# Fitting an antibody to a bacterial thioredoxin-like protein

An exposed hydrophobic patch bordered by charges poses a double problem: a binder must cover the oily side chains while leaving the charged ones with water or a suitable partner. Here that patch belongs to a bacterial thioredoxin-like fold domain-containing protein, and the binder is an antibody Fv.

Target sequence: MEIKILGPGCPKCKALYKAVTETVEEMGVSADVKKVEKLDEIIEAGVMLTPGLIINGKVKVTGKVPGKEDIKKYIQQEI

Starting design: VH: QVQLVQSGAEVKKPGASVKVSCKAFGYDFTLYFMHWVRQAPGQGLEWVGWINPRNGVTNYAQKFQGRVTMTRDTSISTAYMELSRLRSDDTAVYYCARIQLGQPYFEIWGQGTMVTVSS VL: DIQMTQSPSSVSASVGDRVTIACRASESIDDEVNWYQQRPGKAPQLLIYAASSLHSGVPSRFSGSGSGTDFTLTINSLQPEDFATYYCQQYISEPLTFGGGTKLEIK

Predicted starting complex, target first:
């Protein structure tokens, strides 16, 4: 499972990264969690509002740090 | 220098269409979303939508769904907004604007294009 | 959609005055609000982002505050060039929406 956190390193981007890594650990899933901070890669992914959360190439949320329950749902959709 | 230069003023009758252009200078056109914002005379700012110039994907405000089409030509760094089935309350200045990614504010604006719809 | 309500719709003031403009969001937008200045016949220009951060080149007499639903723009010691229309704009979610504007007129 590939999980990408898209954004230039803003506070919400950091918060999302932390929340996702914690949730992955709690669920015991095997996931490769990456930060994508280069502008050309962010726009290529179609993310207008950062942070973006992309799991297995599918955009799950943009512009928000979702709650832990929503992050779990997004990860479960890709299991 | 970074700038956006728009096409000239248009006068249209109700029921017609208008196509406004926005040419980008001084930056890589494909690295920033292009937004369109309009302003009726004496009124506030209204977001119309955006286009991703890298791939042509668009997102329109619900009010404009079915009447607005945004396109681009990357070979000439130009974005277009076409509004169809014009009515008098479409009379406005139409701006293109580039958004700052990561901190989404409109950093660079075109000079505006006045579109007048009158019978 | 998130509605942004500005008040007052207009204000008359003199050079040197202090003016406060309010913007209310229909739901919490944290600090994700921008403020713009628009002079007559010109495109808007960014003043403040993230509720309180001054954009590069903006005079320090401009300040922003607030979080959640209630935000303010304050202009201390008004200058002649400050007589313009001011807009707030939320960016927490699409569609991006603007307040109705506040026209600041010379008295």
């Amino acid at each position: 499972m590939e999980i990408k956190i898209l954004g230039p390193g803003c506070p919400k981007c950091k918060a999302l990264y932390k929340a996702v890594t914690e949730t992955v650990e709690e669920m015991g899933v095997s996931a490769d969690v990456k930060k994508v901070e280069k502008l050309d890669e962010i726009i290529e992914a179609g993310v207008m509002l950062t942070p973006g959360l992309i799991i297995n190439g599918k955009v799950k949320v943009t512009g928000k740090v979702p709650g832990k329950e929503d992050i779990k749902k997004y990860i479960q959709q890709e299991i | 220098q970074v700038q956006l230069v728009q096409s000239g003023a248009e006068v249209k009758k109700p029921g017609a269409s208008v196509k406004v252009s926005c040419k980008a200078f001084g930056y890589d056109f494909t690295l920033y979303f292009m937004h369109w914002v309009r302003q009726a005379p004496g009124q506030g700012l209204e977001w119309v939508g955006w286009i991703n110039p890298r791939n042509g994907v668009t997102n329109y405000a619900q009010k404009f769904q079915g009447r607005v089409t945004m396109t681009r030509d990357t070979s000439i760094s130009t974005a277009y907004m076409e509004l169809s089935r014009l009515r008098s309350d479409d009379t406005a200045v139409y701006y293109c604007a580039r958004i700052q990614l990561g901190q989404p504010y409109f950093e660079i604006w075109g000079q505006g294009t006045m579109v007048t719809v009158s019978s | 959609d998130i509605q942004m309500t500005q008040s007052p719709s207009s204000v008359s003031a003199s050079v040197g005055d202090r003016v406060t403009i309010a913007c209310r969001a229909s739901e919490s937008i944290d600090d994700e609000v921008n403020w713009y200045q628009q002079r007559p016949g010109k495109a808007p220009q960014l003043l403040i982002y993230a509720a309180s951060s001054l954009h590069s080149g903006v005079p320090s007499r401009f300040s922003g505050s607030g979080s959640g639903t209630d935000f303010t723009l304050t202009i201390n010691s008004l200058q002649p060039e400050d007589f313009a229309t001011y807009y707030c704009q939320q960016y927490i979610s699409e569609p991006l929406t603007f307040g109705g504007g506040t026209k600041l007129e010379i008295k």

Binder residues are marked HC (heavy chain) or LC (light chain) and numbered sequentially along each chain. All structures and outcomes here are computed, and none comes from measurement. Each variant is compared with the parent sequence, the best design so far.

## 1. HC L31->Y / HC P104->M

What happens with an aromatic ring in CDR-H1 and methionine in CDR-H3?

Prediction: Binding is expected to be much weaker. In the parent, HC L31 rests against target L39 and D40, while HC P104 grazes target L49. The variant cannot be placed reliably, so contacts do not reveal which change is responsible.

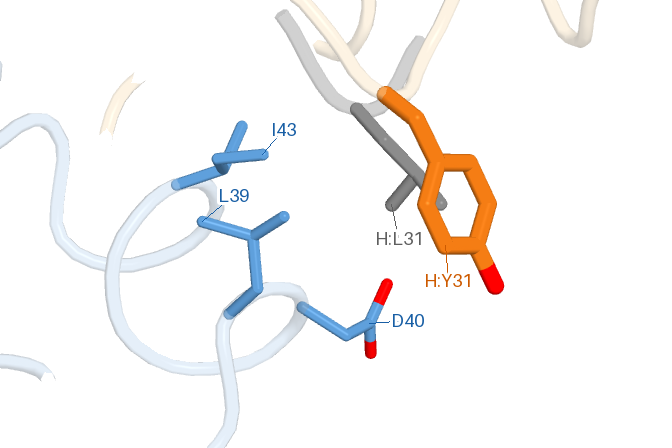
HC L31->Y beside target L39, D40 and I43, with the old side chain gray, the new one orange and target residues blue. Throughout, dashed lines are the polar contacts of just the one model drawn; a bond that most other predictions lack is treated as absent in the text.

## 2. HC L31->I / HC L101->F

How does a leucine isomer in CDR-H1 fare alongside phenylalanine in CDR-H3?

Prediction: Modelled binding is far weaker. HC L31 originally meets target L39 and D40, and HC L101 nestles among target L39, I42, M48 and T50. A rigid ring may crowd that space, but the variant's structure is uncertain and neither change is isolated.

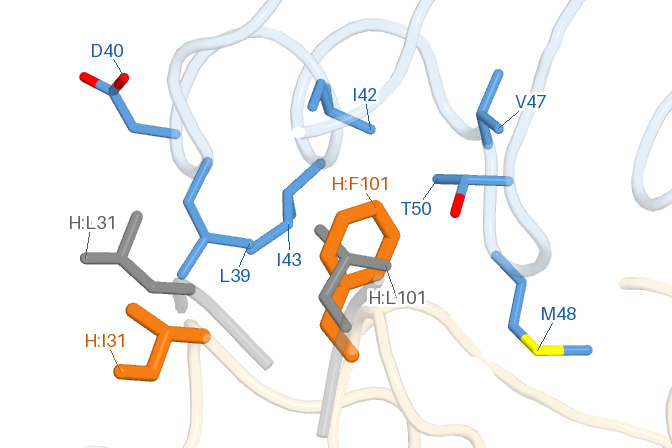
HC L31->I / HC L101->F near target L39, D40, I42, M48 and T50.

## 3. HC T30->Y / LC S93->V

What follows from enlarging small polar residues in CDR-H1 and CDR-L3?

Prediction: The pair weakens predicted binding. HC T30 only brushes target I43, as LC S93 does target L49. With no dependable placement for the variant, the cause remains unclear.

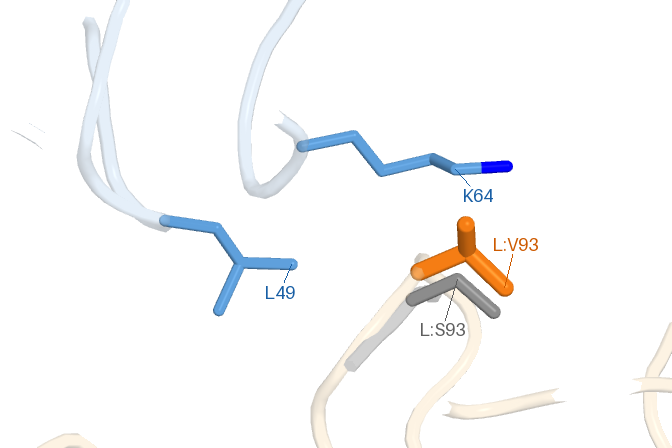
LC S93->V near target L49 and K64.

## 4. LC S93->T

Does adding a methyl group while keeping this CDR-L3 hydroxyl matter?

Prediction: Computed binding is essentially unchanged. Threonine skims target L49 just as serine does, suggesting that the methyl buries little extra surface. The starting design remains the parent sequence.

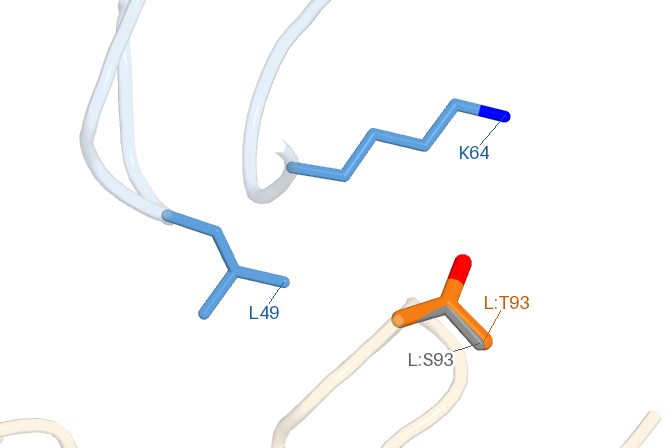
LC S93->T beside target L49 and K64.

## 5. HC L31->M / HC L101->V

What about flexible methionine in CDR-H1 with a shorter branched residue in CDR-H3?

Prediction: Predicted binding is stronger, and this variant becomes the parent sequence. HC M31 keeps leucine's contacts with target L39 and D40. HC V101 retains target L39 and I42 but gives up M48 and T50, and LC L96 also loses target M48.

These losses do not explain the gain. An easier fit is plausible, but neither change can be credited alone.

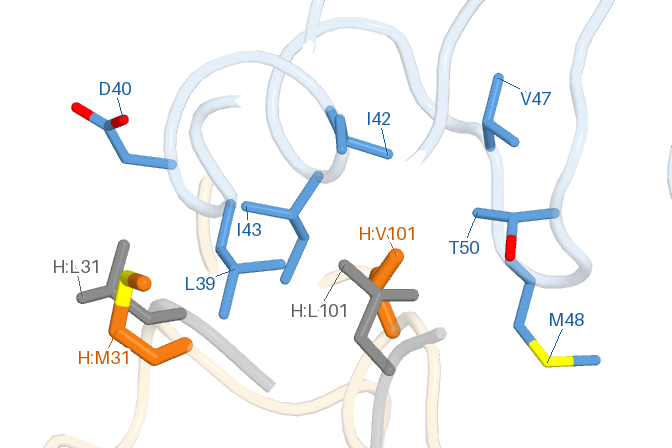
HC L31->M / HC L101->V among target L39, D40, I42, M48 and T50.

## 6. HC Q100->P / LC S93->P

How do CDR-H3 and CDR-L3 respond to prolines?

Prediction: The result is much weaker predicted binding. HC Q100 lightly touches target L39 and LC S93 target L49, whereas neither proline holds a consistent contact. LC E94 loses target M48, although HC V101 gains target I43 and LC D31 forms a salt bridge with target K12. Proline restricts the backbone, so the loops may be reshaped unfavorably.

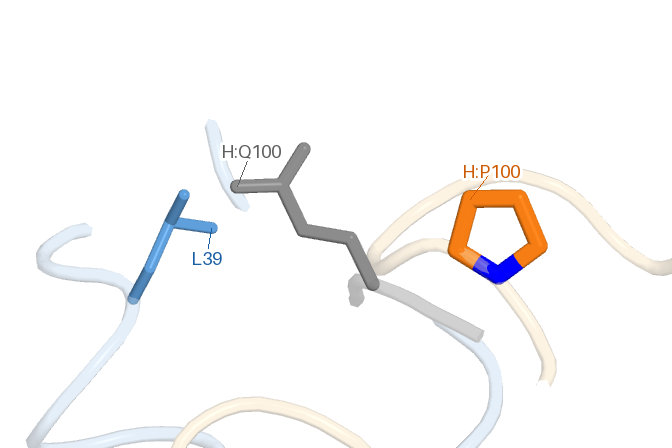
HC Q100->P near target L39.

## 7. HC F33->H / HC I99->N

What is the effect of more polar side chains in CDR-H1 and CDR-H3?

Prediction: Computed binding weakens sharply. In the parent, HC F33 covers target I43, G46, V47 and M48, and HC I99 also meets M48. No reliable arrangement emerges for the variant. Polar groups probably suit this oily surface poorly, since burial costs them their water.

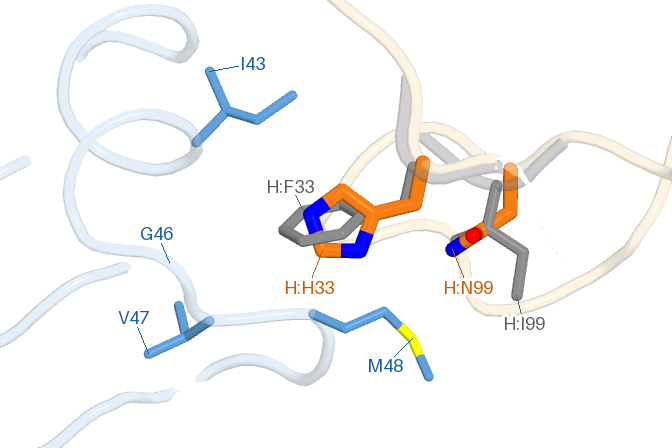
HC F33->H / HC I99->N with target I43, G46, V47 and M48.

## 8. HC M31->Y / HC V101->Y

What if both recently adopted residues become tyrosine?

Prediction: Binding is predicted to be far weaker. HC M31 lies against target L39 and D40, and HC V101 against target L39 and I42, but the tyrosine variant has no trustworthy placement. Excess bulk is a possible cause, as in variants 1 and 2.

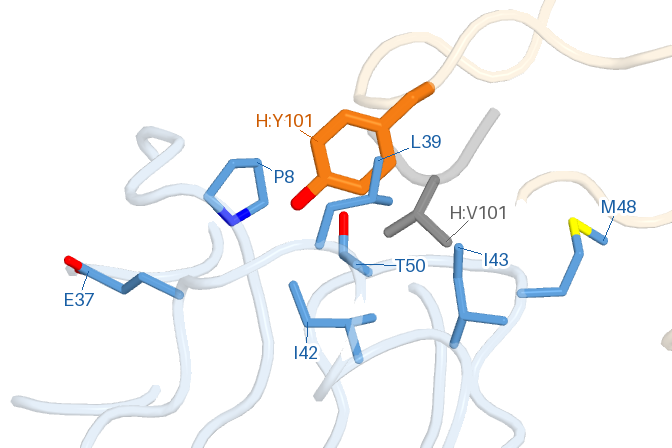
HC V101->Y near target P8, L39, I42, I43 and M48.

## 9. HC N52->A

What comes of trimming a CDR-H2 asparagine to alanine?

Prediction: Predicted binding becomes much stronger, and the change joins the parent sequence. HC N52 hydrogen-bonds to the backbone of target I43, a residue that alanine hardly reaches. Meanwhile, HC W50 gains contact with target G46, and HC R54 settles against target D40 and forms a salt bridge with it.

The smaller residue may let its neighbors fit more closely. A hydrogen bond can apparently be worth less than the interactions it obstructs.

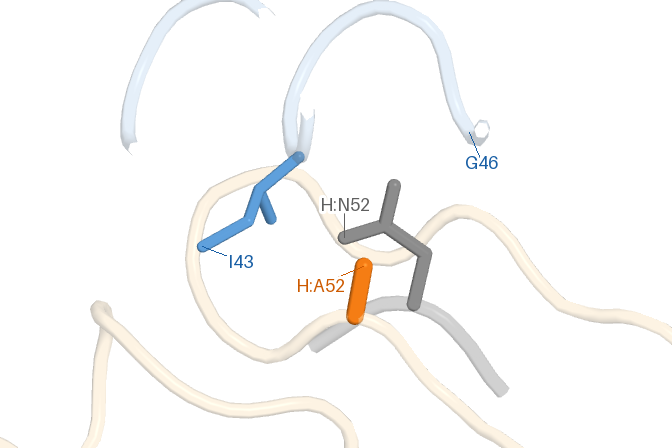
HC N52->A beside target I43 and G46.

## 10. HC G102->L / LC L96->F

How does extra hydrophobic bulk in CDR-H3 and CDR-L3 play out?

Prediction: Modelled binding is much weaker. HC G102 grazes target P8 and T50, while leucine presses on P8. LC F96 keeps target M48 and adds L49. Other heavy-chain contacts form with target I43 and G46, but packing is lost between HC R54 and target D40, HC V101 and target P8, and LC I92 and target K64. Added bulk or lost glycine flexibility may shift the fit.

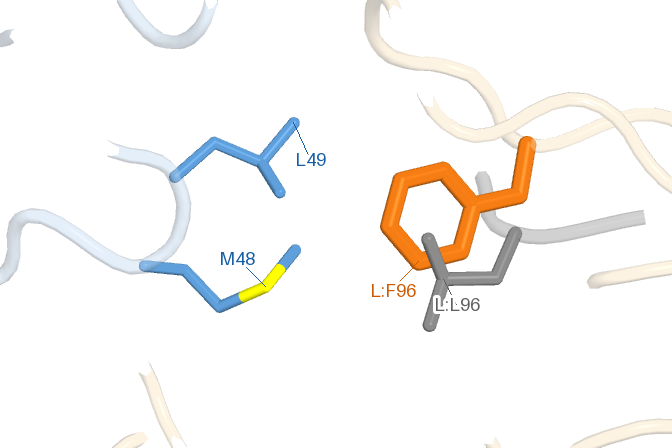
LC L96->F beside target M48 and L49.

## 11. LC E32->N

Does removing a negative charge from CDR-L1 make a difference?

Prediction: Expected binding stays about the same, and the parent is kept. The salt bridge to target K12 fades to a glancing touch. HC V101 also loses target P8, and LC I92 loses target K64. These interactions seem dispensable, the salt bridge perhaps because water competes for both charges.

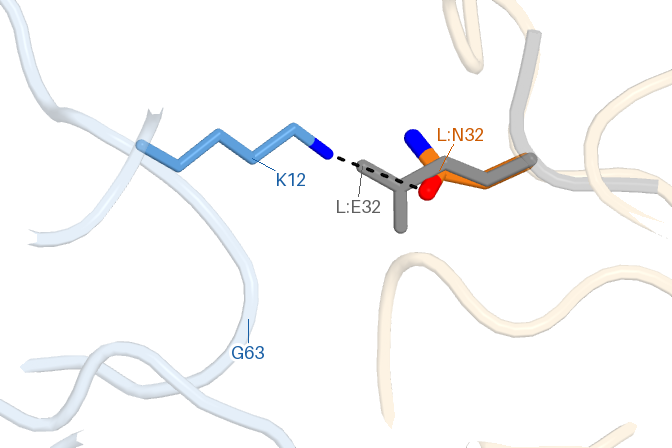
LC E32->N near target K12 and G63.

## 12. LC I92->R

And what about adding a positive charge to CDR-L3?

Prediction: Little changes in predicted binding, so the parent stays. Isoleucine's contact with target K64 gives way to an arginine near the similarly charged target K12, while HC F33 gains target G46. Water may screen the repulsion.

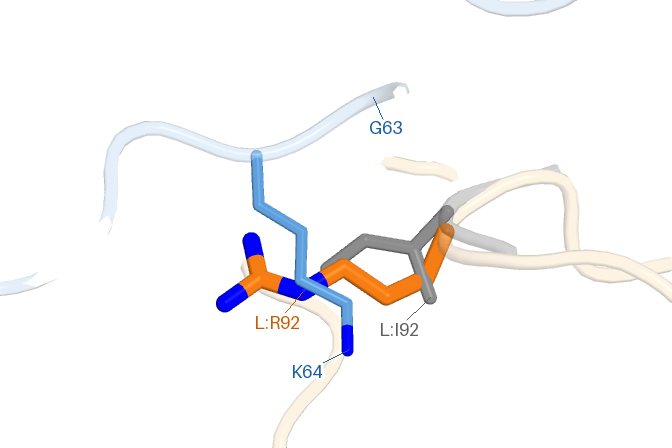
LC I92->R near target G63 and K64.

## 13. HC F33->I

What happens when a CDR-H1 ring becomes a branched hydrocarbon?

Prediction: This single change greatly weakens predicted binding. HC F33 spans target I43, V47 and M48 in the current parent, whereas the variant cannot be positioned with confidence. Hydrophobicity alone seems insufficient, and the broad, flat ring probably matters too.

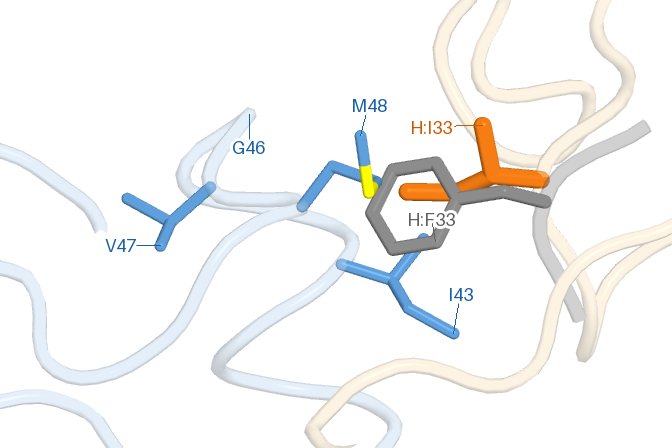
HC F33->I with target I43, G46, V47 and M48.

## 14. HC V101->W

How does tryptophan compare with valine in CDR-H3?

Prediction: It gives far weaker computed binding. Valine now touches target P8, L39, I42 and I43, and tryptophan keeps all but P8. Elsewhere, HC F33 gains target G46, HC P104 gains target L49 and LC I92 loses target K64.

Variant 11 tolerates the same losses, so crowding is a likelier explanation. It also fits the phenylalanine and tyrosine variants at this position.

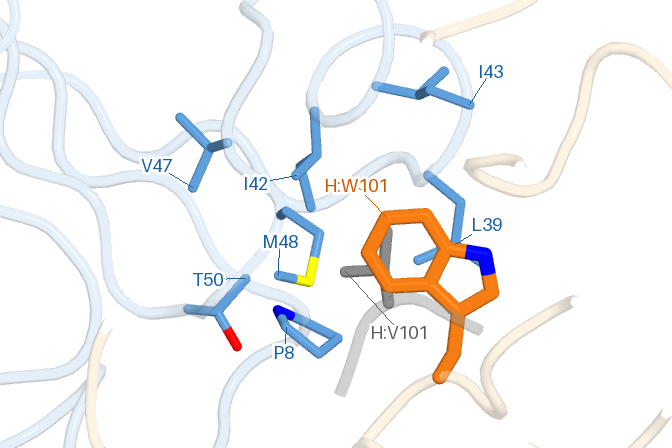
HC V101->W among target P8, L39, I42 and I43.

## 15. HC W50->Y

What does exchanging one aromatic residue for another do in CDR-H2?

Prediction: Binding comes out much weaker in the model. Tryptophan reaches target G46 and M48, but tyrosine meets only M48. HC M31 and HC R54 gain target I43, while HC V101 loses target P8. The larger ring may be needed to cover the backbone that glycine leaves exposed.

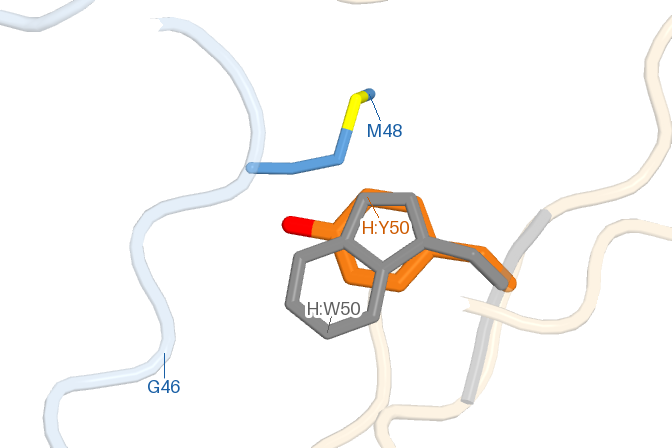
HC W50->Y beside target G46 and M48.

## 16. HC R54->H

What if histidine replaces arginine in CDR-H2?

Prediction: Predicted binding is far weaker. Arginine forms salt bridges with target D40 and E44, whereas histidine merely rests against E44. HC F33 gains target G46, and HC V101 loses target P8. Shorter and mostly neutral, histidine probably lacks the reach and charge for this acidic pair.

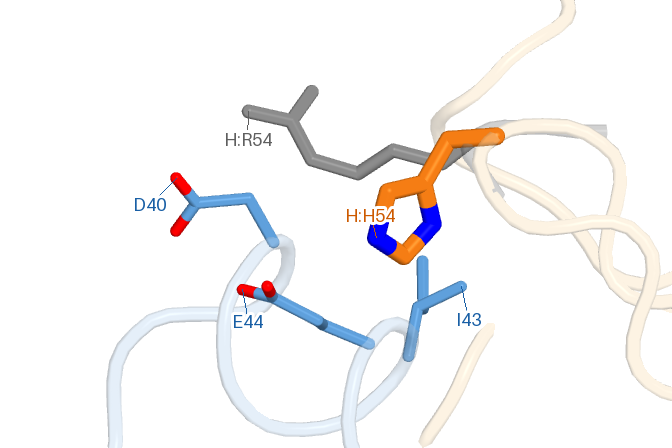
HC R54->H near target D40, I43 and E44.

## What this target wants from a binder

The best design carries HC L31->M / HC N52->A / HC L101->V, and its predicted binding is much stronger than that of the starting design.

Final sequence: VH: QVQLVQSGAEVKKPGASVKVSCKAFGYDFTMYFMHWVRQAPGQGLEWVGWIAPRNGVTNYAQKFQGRVTMTRDTSISTAYMELSRLRSDDTAVYYCARIQVGQPYFEIWGQGTMVTVSS VL: DIQMTQSPSSVSASVGDRVTIACRASESIDDEVNWYQQRPGKAPQLLIYAASSLHSGVPSRFSGSGSGTDFTLTINSLQPEDFATYYCQQYISEPLTFGGGTKLEIK

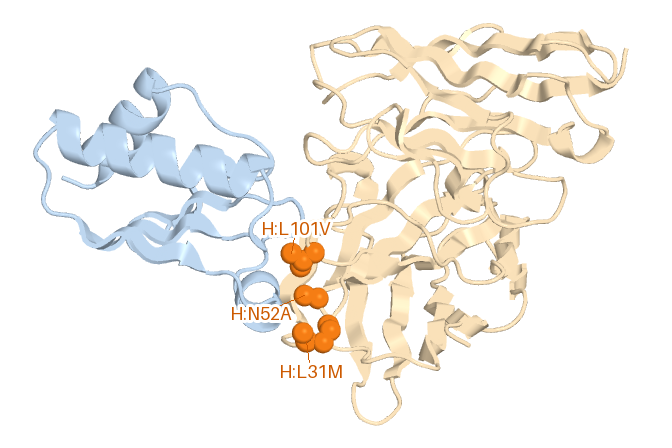
The whole final complex, with the target pale blue, the binder pale orange and side chains that differ from the start as orange spheres.

The predictions favor broad aromatic cover over target I43 and G46 to M48, supplied by phenylalanine at HC 33 and tryptophan at HC 50. HC H35, HC I99, LC E94 and LC L96 also surround target M48, though their individual contributions are untested.

Along the target's helix, they favor compact valine at HC 101 together with methionine at HC 31. Arginine at HC 54 pairs with target D40 and E44, apparently helped by a small residue at HC 52, and HC N55 hydrogen-bonds to the backbone of target E44. Contacts with target K12 and K64 seem less important.

The predictions argue against aromatic bulk at HC 101, smaller side chains at HC 33 or HC 50, and loss of the long positive side chain at HC 54. Paired changes also caution against tyrosine at HC 31, prolines at HC 100 and LC 93, and larger residues at HC 102 and LC 96.